# Fitting a nanobody to a helix-turn-helix protein

The target was a small helix-turn-helix domain-containing protein from Pseudomonadota, possibly one domain of a longer chain.

Target sequence: MEVAHLNQKQLAVRWCISEATLERWRSAGIGPKFLKLCGRALYRQADIEAYEESCLATSTKTVVAQVSVS

The binding site was mostly helical. On one side lay the target's Arg14, Trp15 and Trp25, with Cys16 and Ile17 in a loop. On the other, Tyr51, Glu52, Cys55 and Leu56 formed a largely hydrophobic surface interrupted by a negative charge.

Starting nanobody sequence: EVQLVESGGGLVQPGGSLRLSCAASGFTSGPYFDSWVRQAPGKGLEWVSYINSGGTYTNYADSVKGRFTISRDNSKNTLYLQMNSLRAEDTASYYCARVDLEYPSFKVWGQGTLVTVSS

The predicted pose of the binder on its target:
């Protein structure tokens, strides 16, 4: 079942963090893009995945890691 | 600090199966994903799969969907990659990596384990 958007609680569960952490991240400009609807944050599935892949540093399949990888 | 050690690589025939393990020691504060990344000879790094710290969310590269399964056993602090229906193009060094979601430039990498798929 595909979900187009996740609310704050759902994303917190996915990432194993508190909702307070997500609130702090939004204020600090950390994390995926979000939408505000009726005072609530919503996250598009594609934006969540884009953030996760950017954290992996290899989302394009052609990135060469630095020598510090042993 | 955390350290990651991969094991389980080896030589396997096409169509065969292999399970890789990644033992983690130490703890990571903050939110993270654990991942498998591979590098075929003469190629760049390719992410294969990742899993959240709780083991409830997983994702896979299209090239391995349906053949590989990532899992974890938090009682043993160990990450697994079950590889089925192996093909010659799966030949690569496989690395586990722990990626901090708040500070993604900070990553911990294992030393890698070689998987060779050859008849």
């Amino acid at each position: 079942m595909e979900v187009a958007h996740l609310n704050q609680k759902q994303l917190a569960v996915r990432w194993c963090i508190s909702e307070a952490t997500l609130e702090r991240w939004r204020s600090a400009g950390i994390g995926p893009k979000f939408l505000k609807l009726c005072g609530r944050a919503l996250y598009r599935q594609a934006d969540i995945e884009a953030y996760e892949e950017s954290c992996l540093a290899t989302s394009t399949k052609t990135v060469v890691a630095q020598v510090s990888v042993s | 600090e955390v350290q990651l050690v991969e094991s389980g690589g080896g030589l396997v025939q096409p169509g065969g199966s292999l399970r890789l393990s990644c033992a983690a020691s130490g703890f990571t504060s903050g939110p993270y994903f654990d991942s498998w990344v591979r590098q075929a000879p003469g190629k760049g790094l390719e992410w294969v799969s990742y899993i959240n710290s709780g083991g409830t969310y997983t994702n896979y590269a299209d090239s391995v969907k349906g053949r590989f399964t990532i899992s974890r056993d938090n009682s043993k602090n160990t990450l697994y990659l079950q590889m089925n229906s192996l093909r010659a193009e799966d030949t690569a060094s496989y690395y586990c990596a722990r990626v901090d979601l708040e500070y993604p430039s900070f990553k911990v990498w294992g030393q890698g384990t070689l998987v060779t798929v050859s008849s």

Residues are numbered sequentially along each chain, without an antibody scheme. Each variant was made from the best design so far and compared with it. All structures and binding effects here are computed estimates that experiments would need to confirm.

## The binding loops around the target's Trp15 and Leu56

The bottom line on V99E was poorer predicted binding. Val99, in the binder's third binding loop (CDR3), had rested against the target's Cys55 and Leu56. With glutamate there, no reliable binding pose emerged. A likely reason is the cost of stripping water from a charged group to set it against nonpolar side chains.

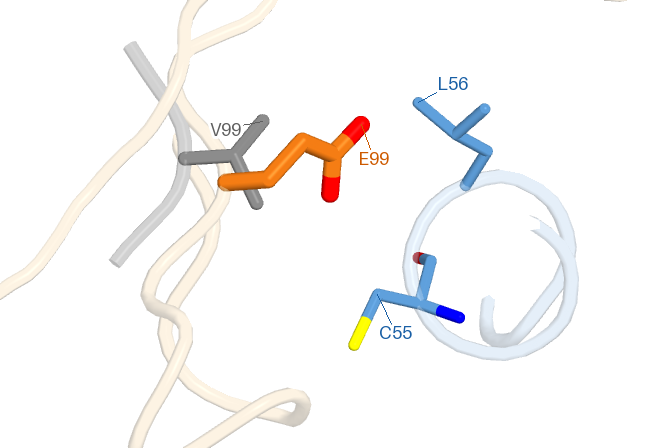
V99E beside the target's Cys55 and Leu56, with the old side chain in gray, the new one in orange and target residues in blue. Dashes in these pictures mark polar contacts in a single prediction; the discussion ignores those that don't recur across predictions.

As long as Y57L and L101F were included, the binder was predicted to underperform the starting design. Its Tyr57 had packed against and hydrogen-bonded to the target's Arg14. Its Leu101 had touched the target's Trp15 and Cys55, with a backbone hydrogen bond to Tyr51. The variant could not be placed with confidence, so either the lost ring at 57 or the added bulk at 101 could have been responsible.

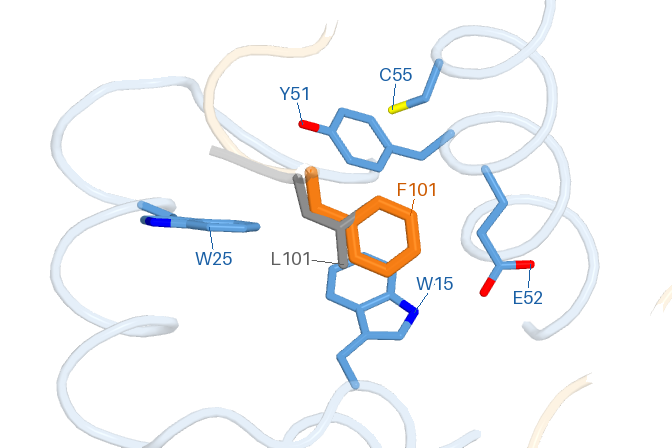
L101F among the target's Trp15, Trp25, Tyr51, Glu52 and Cys55.

With Y50T and S53E present, the binder's modelled hold loosened. In CDR2, Tyr50 had hydrogen-bonded to the target's Glu52 and lain against both it and Leu56, while Ser53 only grazed the target's Cys16. The new pose was uncertain. Threonine may have been too short to stand in for the ring, though the added charge could also have mattered.

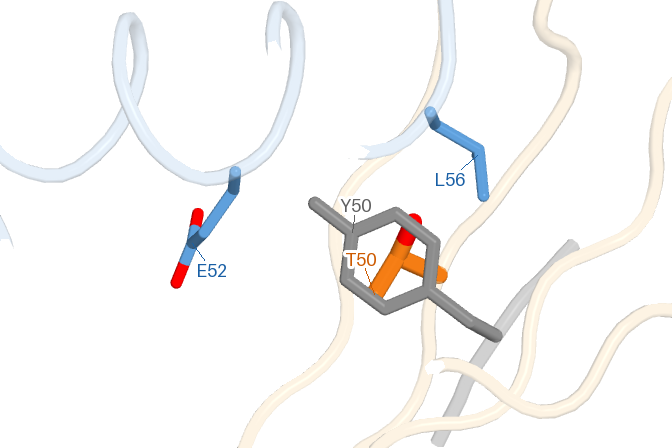
Y50T next to the target's Glu52 and Leu56.

For L101V alone, the verdict was weaker predicted binding, and the model found no dependable pose. Valine is hydrophobic like leucine, but it is shorter and branches nearer the backbone. It probably could not reach the target's Trp15 and Cys55 as leucine had.

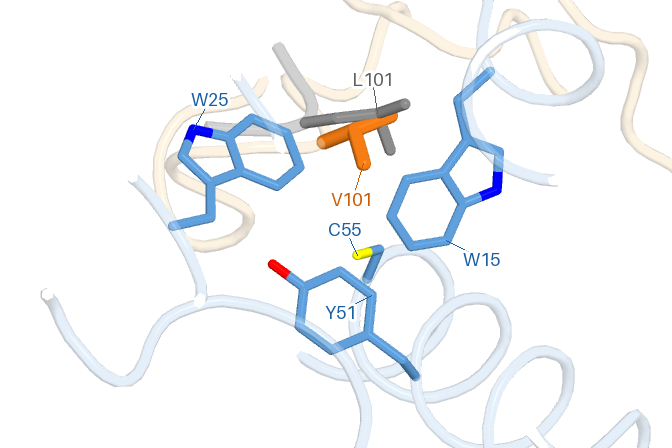
L101V with the target's Trp15, Trp25, Tyr51 and Cys55.

A binder carrying F33R and V99I was predicted to fall far behind the starting design. Phe33, in CDR1, had packed against the target's Trp15 and Glu52, and Val99 against its Cys55 and Leu56. No convincing arrangement replaced those contacts. Arginine might seem a natural partner for glutamate, but burying its charge could have cost more than pairing returned. The larger isoleucine may also have crowded its neighbors.

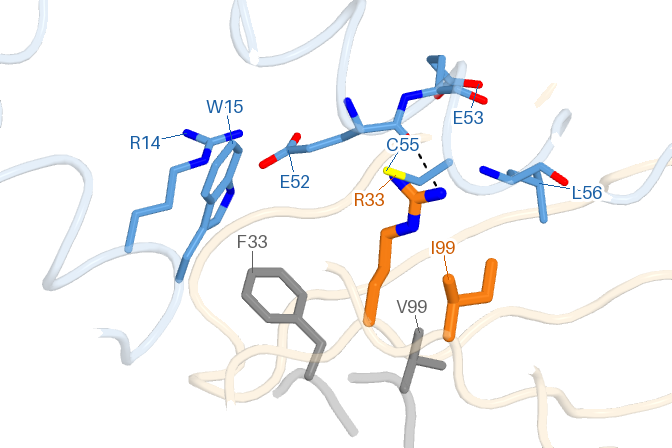
F33R and V99I near the target's Trp15, Glu52, Cys55 and Leu56.

Once P31V and N52W were in place, the computed grip weakened. The binder's Pro31 had sat against the target's Ile17 and Trp25, and its Asn52 had hydrogen-bonded to the backbone of the target's Arg14. The variant's position was unresolved. Losing proline's rigidity or swapping a small polar group for a bulky ring could each explain that.

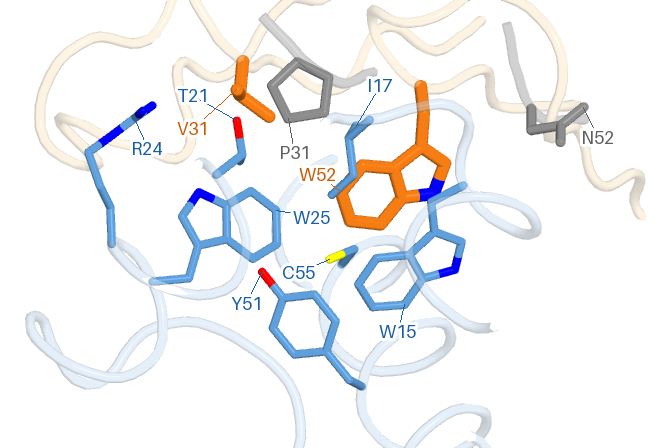
P31V and N52W with target residues including Trp15, Ile17 and Trp25.

## CDR3 and its neighbors

The upshot of Y103N was essentially unchanged predicted binding. Neither tyrosine nor asparagine made a lasting contact with the target from this position. The pose shifted, but with no clear gain the edit was not kept.

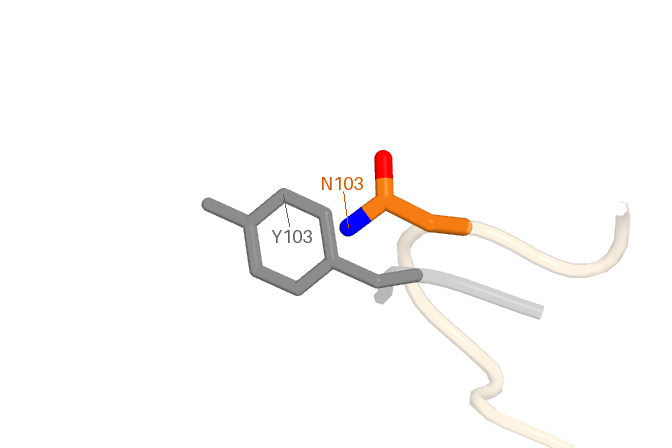
Y103N, with no target residue close enough to be drawn.

With F33Y and E102L included, the binder was expected to trail the starting design. The first edit added a hydroxyl to the ring beside the target's Trp15 and Glu52. The second removed the charge from a side chain lying against the target's Trp25 and Ile30. Leucine looks suited to those neighbors, but without a trustworthy pose the two effects could not be separated.

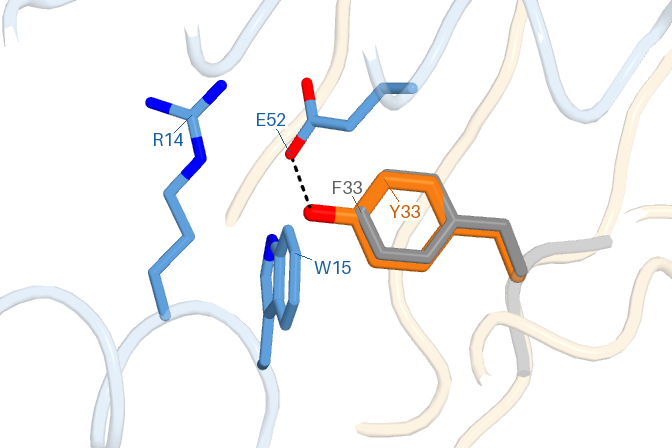
F33Y beside the target's Arg14, Trp15 and Glu52.

Provided L101M and K107S were present, the binder's predicted hold tightened. Met101 kept the contact with the target's Trp15 and the backbone hydrogen bond to Tyr51, but left Cys55. The binder's Lys107 had hydrogen-bonded to the backbone of the target's Cys55 and touched Leu56, whereas Ser107 met the target's Ser59.

The pose also moved. The binder's Leu45 and Pro104 gained contacts with the target's Thr60 and Thr58, respectively, while its Phe33 lost the target's Trp15 and its Tyr50 lost the target's Leu56. A flexible methionine and a compact serine may together have let the nanobody settle differently. This became the best design so far.

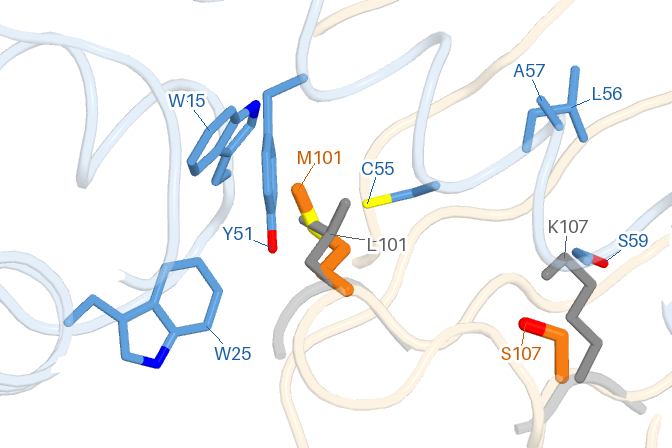
L101M and K107S with target residues including Trp15, Tyr51, Cys55 and Ser59.

The result for S53W with M101F was poorer computed binding, and both edits were dropped. Large rings replaced a serine that had only brushed the target's Cys16 and a methionine that had fitted against its Trp15. No clear pose remained. Phenylalanine at 101 had now appeared in two losing variants, suggesting a poor fit, although it was never tested alone.

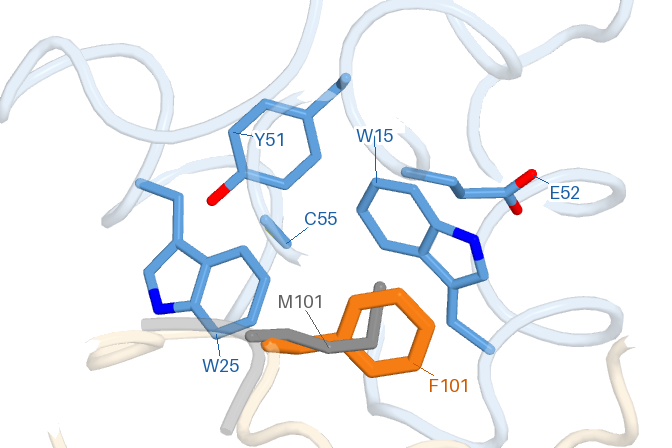
M101F among the target's Trp15, Trp25, Tyr51, Glu52 and Cys55.

## Along the target's Tyr51 and Glu52

As long as Y50F was included, the binder was predicted to outbind the best design so far. Removing the hydroxyl ended the hydrogen bond to the target's Glu52, but the ring stayed against that residue. The binder's Asn52 gained a hydrogen bond to the backbone of the target's Val13 and a contact with Trp15, and its framework residue Trp109 reached the target's Leu56.

An interface hydrogen bond has to repay the cost of taking both partners out of water, and this one perhaps did not. Phe50 was carried forward.

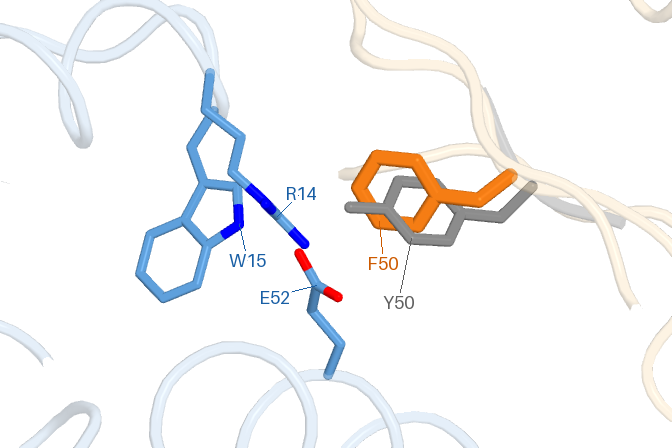
Y50F beside the target's Arg14, Trp15 and Glu52.

With T58S and M101L present, the modelled hold slackened, and the pair was set aside. Binder position 58 had no stable contact before or after. Leucine at 101 kept the target's Trp15 and the bond to Tyr51, but exchanged Trp25, which methionine touched by this stage, for Cys55.

Elsewhere, the binder's Phe33, Phe50 and Val99 gained contacts, while its Val37 lost the target's Leu56 and its Asn52 lost the target's Val13 and Trp15. The return to leucine seems the likelier cause, but these mixed changes did not settle it.

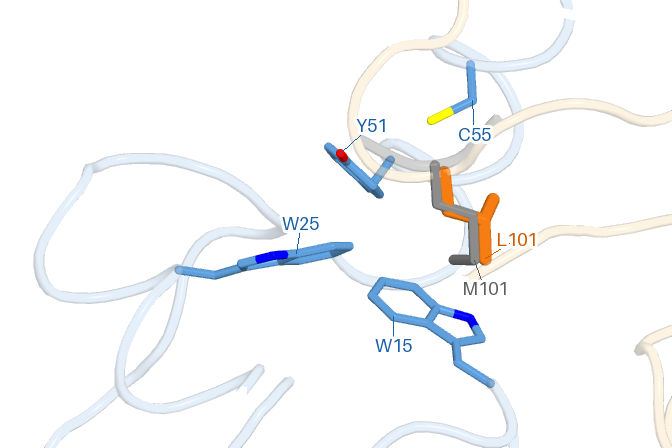
M101L with the target's Trp15, Trp25, Tyr51 and Cys55.

The bottom line on D100R was little change in predicted binding. The binder's Asp100 had only skimmed the target's Cys55, and arginine found no steady partner, although neighboring Met101 gained packing against the target's Tyr51. Reversing the charge probably mattered little because this side chain was hardly engaged. Asp100 stayed.

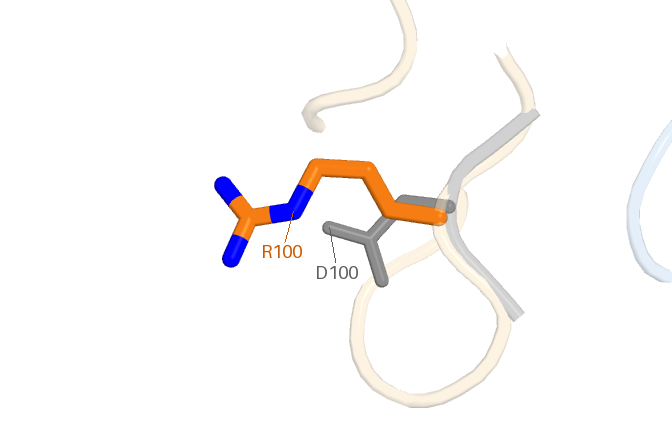
D100R, with no target residue near enough to appear.

## Around the target's Arg14, Trp15 and Cys16

Carrying F33L and Y57W, the binder was expected to outperform the best design so far. Leu33 preserved the contact with the target's Glu52. Trp57 lay against the target's Arg14 without tyrosine's hydrogen bond. The binder's Phe50 and Met101 picked up packing against the target's Leu56 and Tyr51, respectively, while its Asn52 lost the target's Val13 and Trp15.

Tryptophan's broad, electron-rich ring generally suits arginine, and a smaller residue at 33 may have eased nearby packing. Neither effect was isolated, and both edits were kept.

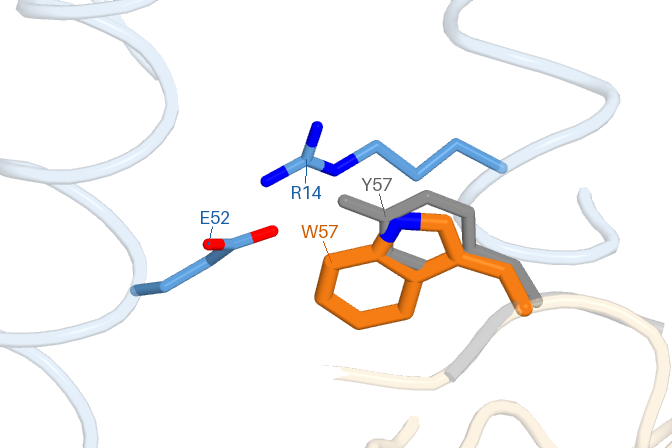
Y57W with the target's Arg14 and Glu52.

Provided G54R and T58S were present, the computed grip strengthened. The binder's Gly54 had scarcely reached the target's Cys16, whereas Arg54 packed against it. Binder position 58 again made no lasting contact. Arginine's long side chain offers packing surface that glycine lacks, which is a plausible explanation, though an indirect effect of serine remained possible. Both edits went forward.

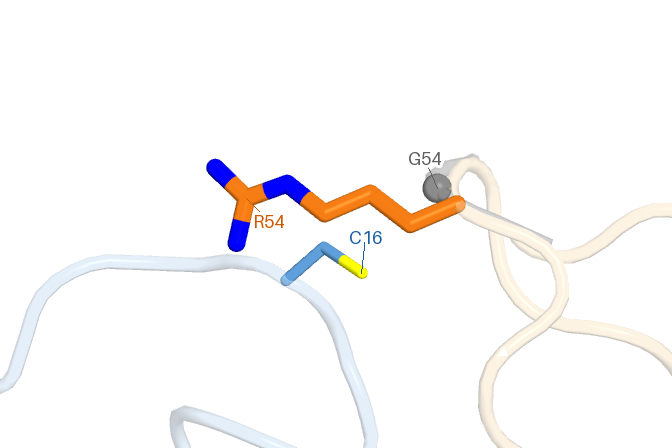
G54R beside the target's Cys16.

For L33R with S105G, the verdict was far poorer predicted binding, and neither edit was retained. Leu33 by then lay against both Trp15 and Glu52 of the target, while Ser105 made only glancing contact with the target's Thr58 and Thr62. The variant had no reliable pose. Glycine may have made CDR3 floppier, but arginine at 33 was common to both large losses, pointing to a site that tolerates this charged side chain poorly.

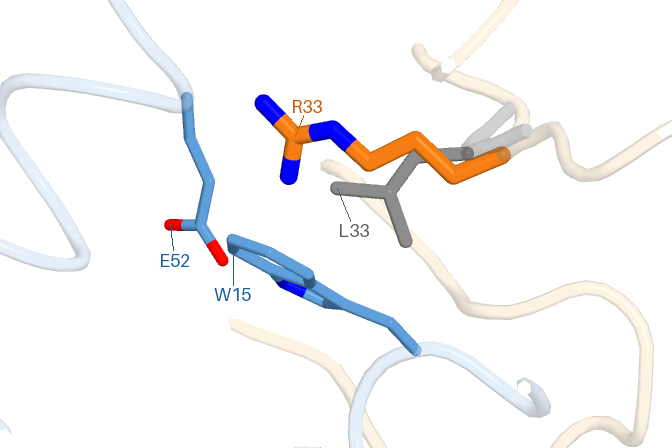
L33R laid onto the earlier design's pose, beside the target's Trp15 and Glu52.

## The whole interface

The best design overall carried F33L, Y50F, G54R, Y57W, T58S, L101M and K107S. It was predicted to bind far better than the starting nanobody, with moderate confidence in the modelled interface.

Final sequence: EVQLVESGGGLVQPGGSLRLSCAASGFTSGPYLDSWVRQAPGKGLEWVSFINSRGTWSNYADSVKGRFTISRDNSKNTLYLQMNSLRAEDTASYYCARVDMEYPSFSVWGQGTLVTVSS

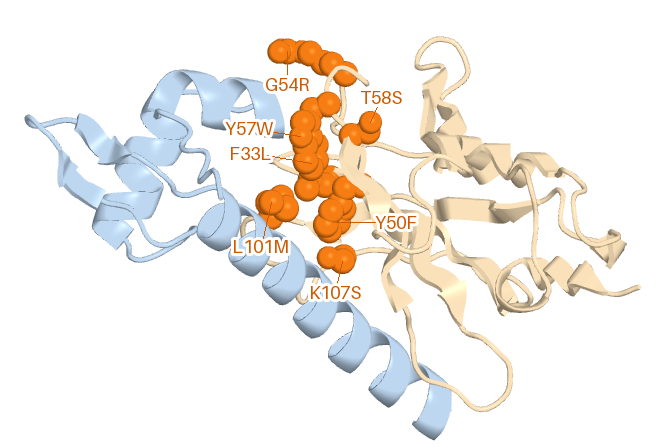
The final complex, with the target in pale blue, the binder in pale orange and side chains that differ from the start as orange spheres.

The predictions favored a binder that covers the target's Trp15, Cys55 and Leu56 with hydrophobic side chains: leucine at 33, a ring without a hydroxyl at 50, valine at 99 and a long, flexible methionine at 101, whose backbone bonded to the target's Tyr51. The framework's Val37, Trp47 and Trp109 completed the cover over the target's Leu56.

Around that core, the favored binder set Trp57 against the target's Arg14, Arg54 against its Cys16 and a small Ser107 against its Ser59, though each arrived alongside another edit. It kept Pro31 on the target's Ile17 and Trp25, Asn52 bonded to the target's backbone, and Glu102 in a salt bridge with the target's Arg24.

The predictions argued most directly against glutamate at binder position 99 and valine at 101. Paired edits also cautioned against arginine or tyrosine at 33, threonine at 50 and phenylalanine at 101. On the whole, they favored well-fitted nonpolar packing in the core, even at the price of a hydrogen bond.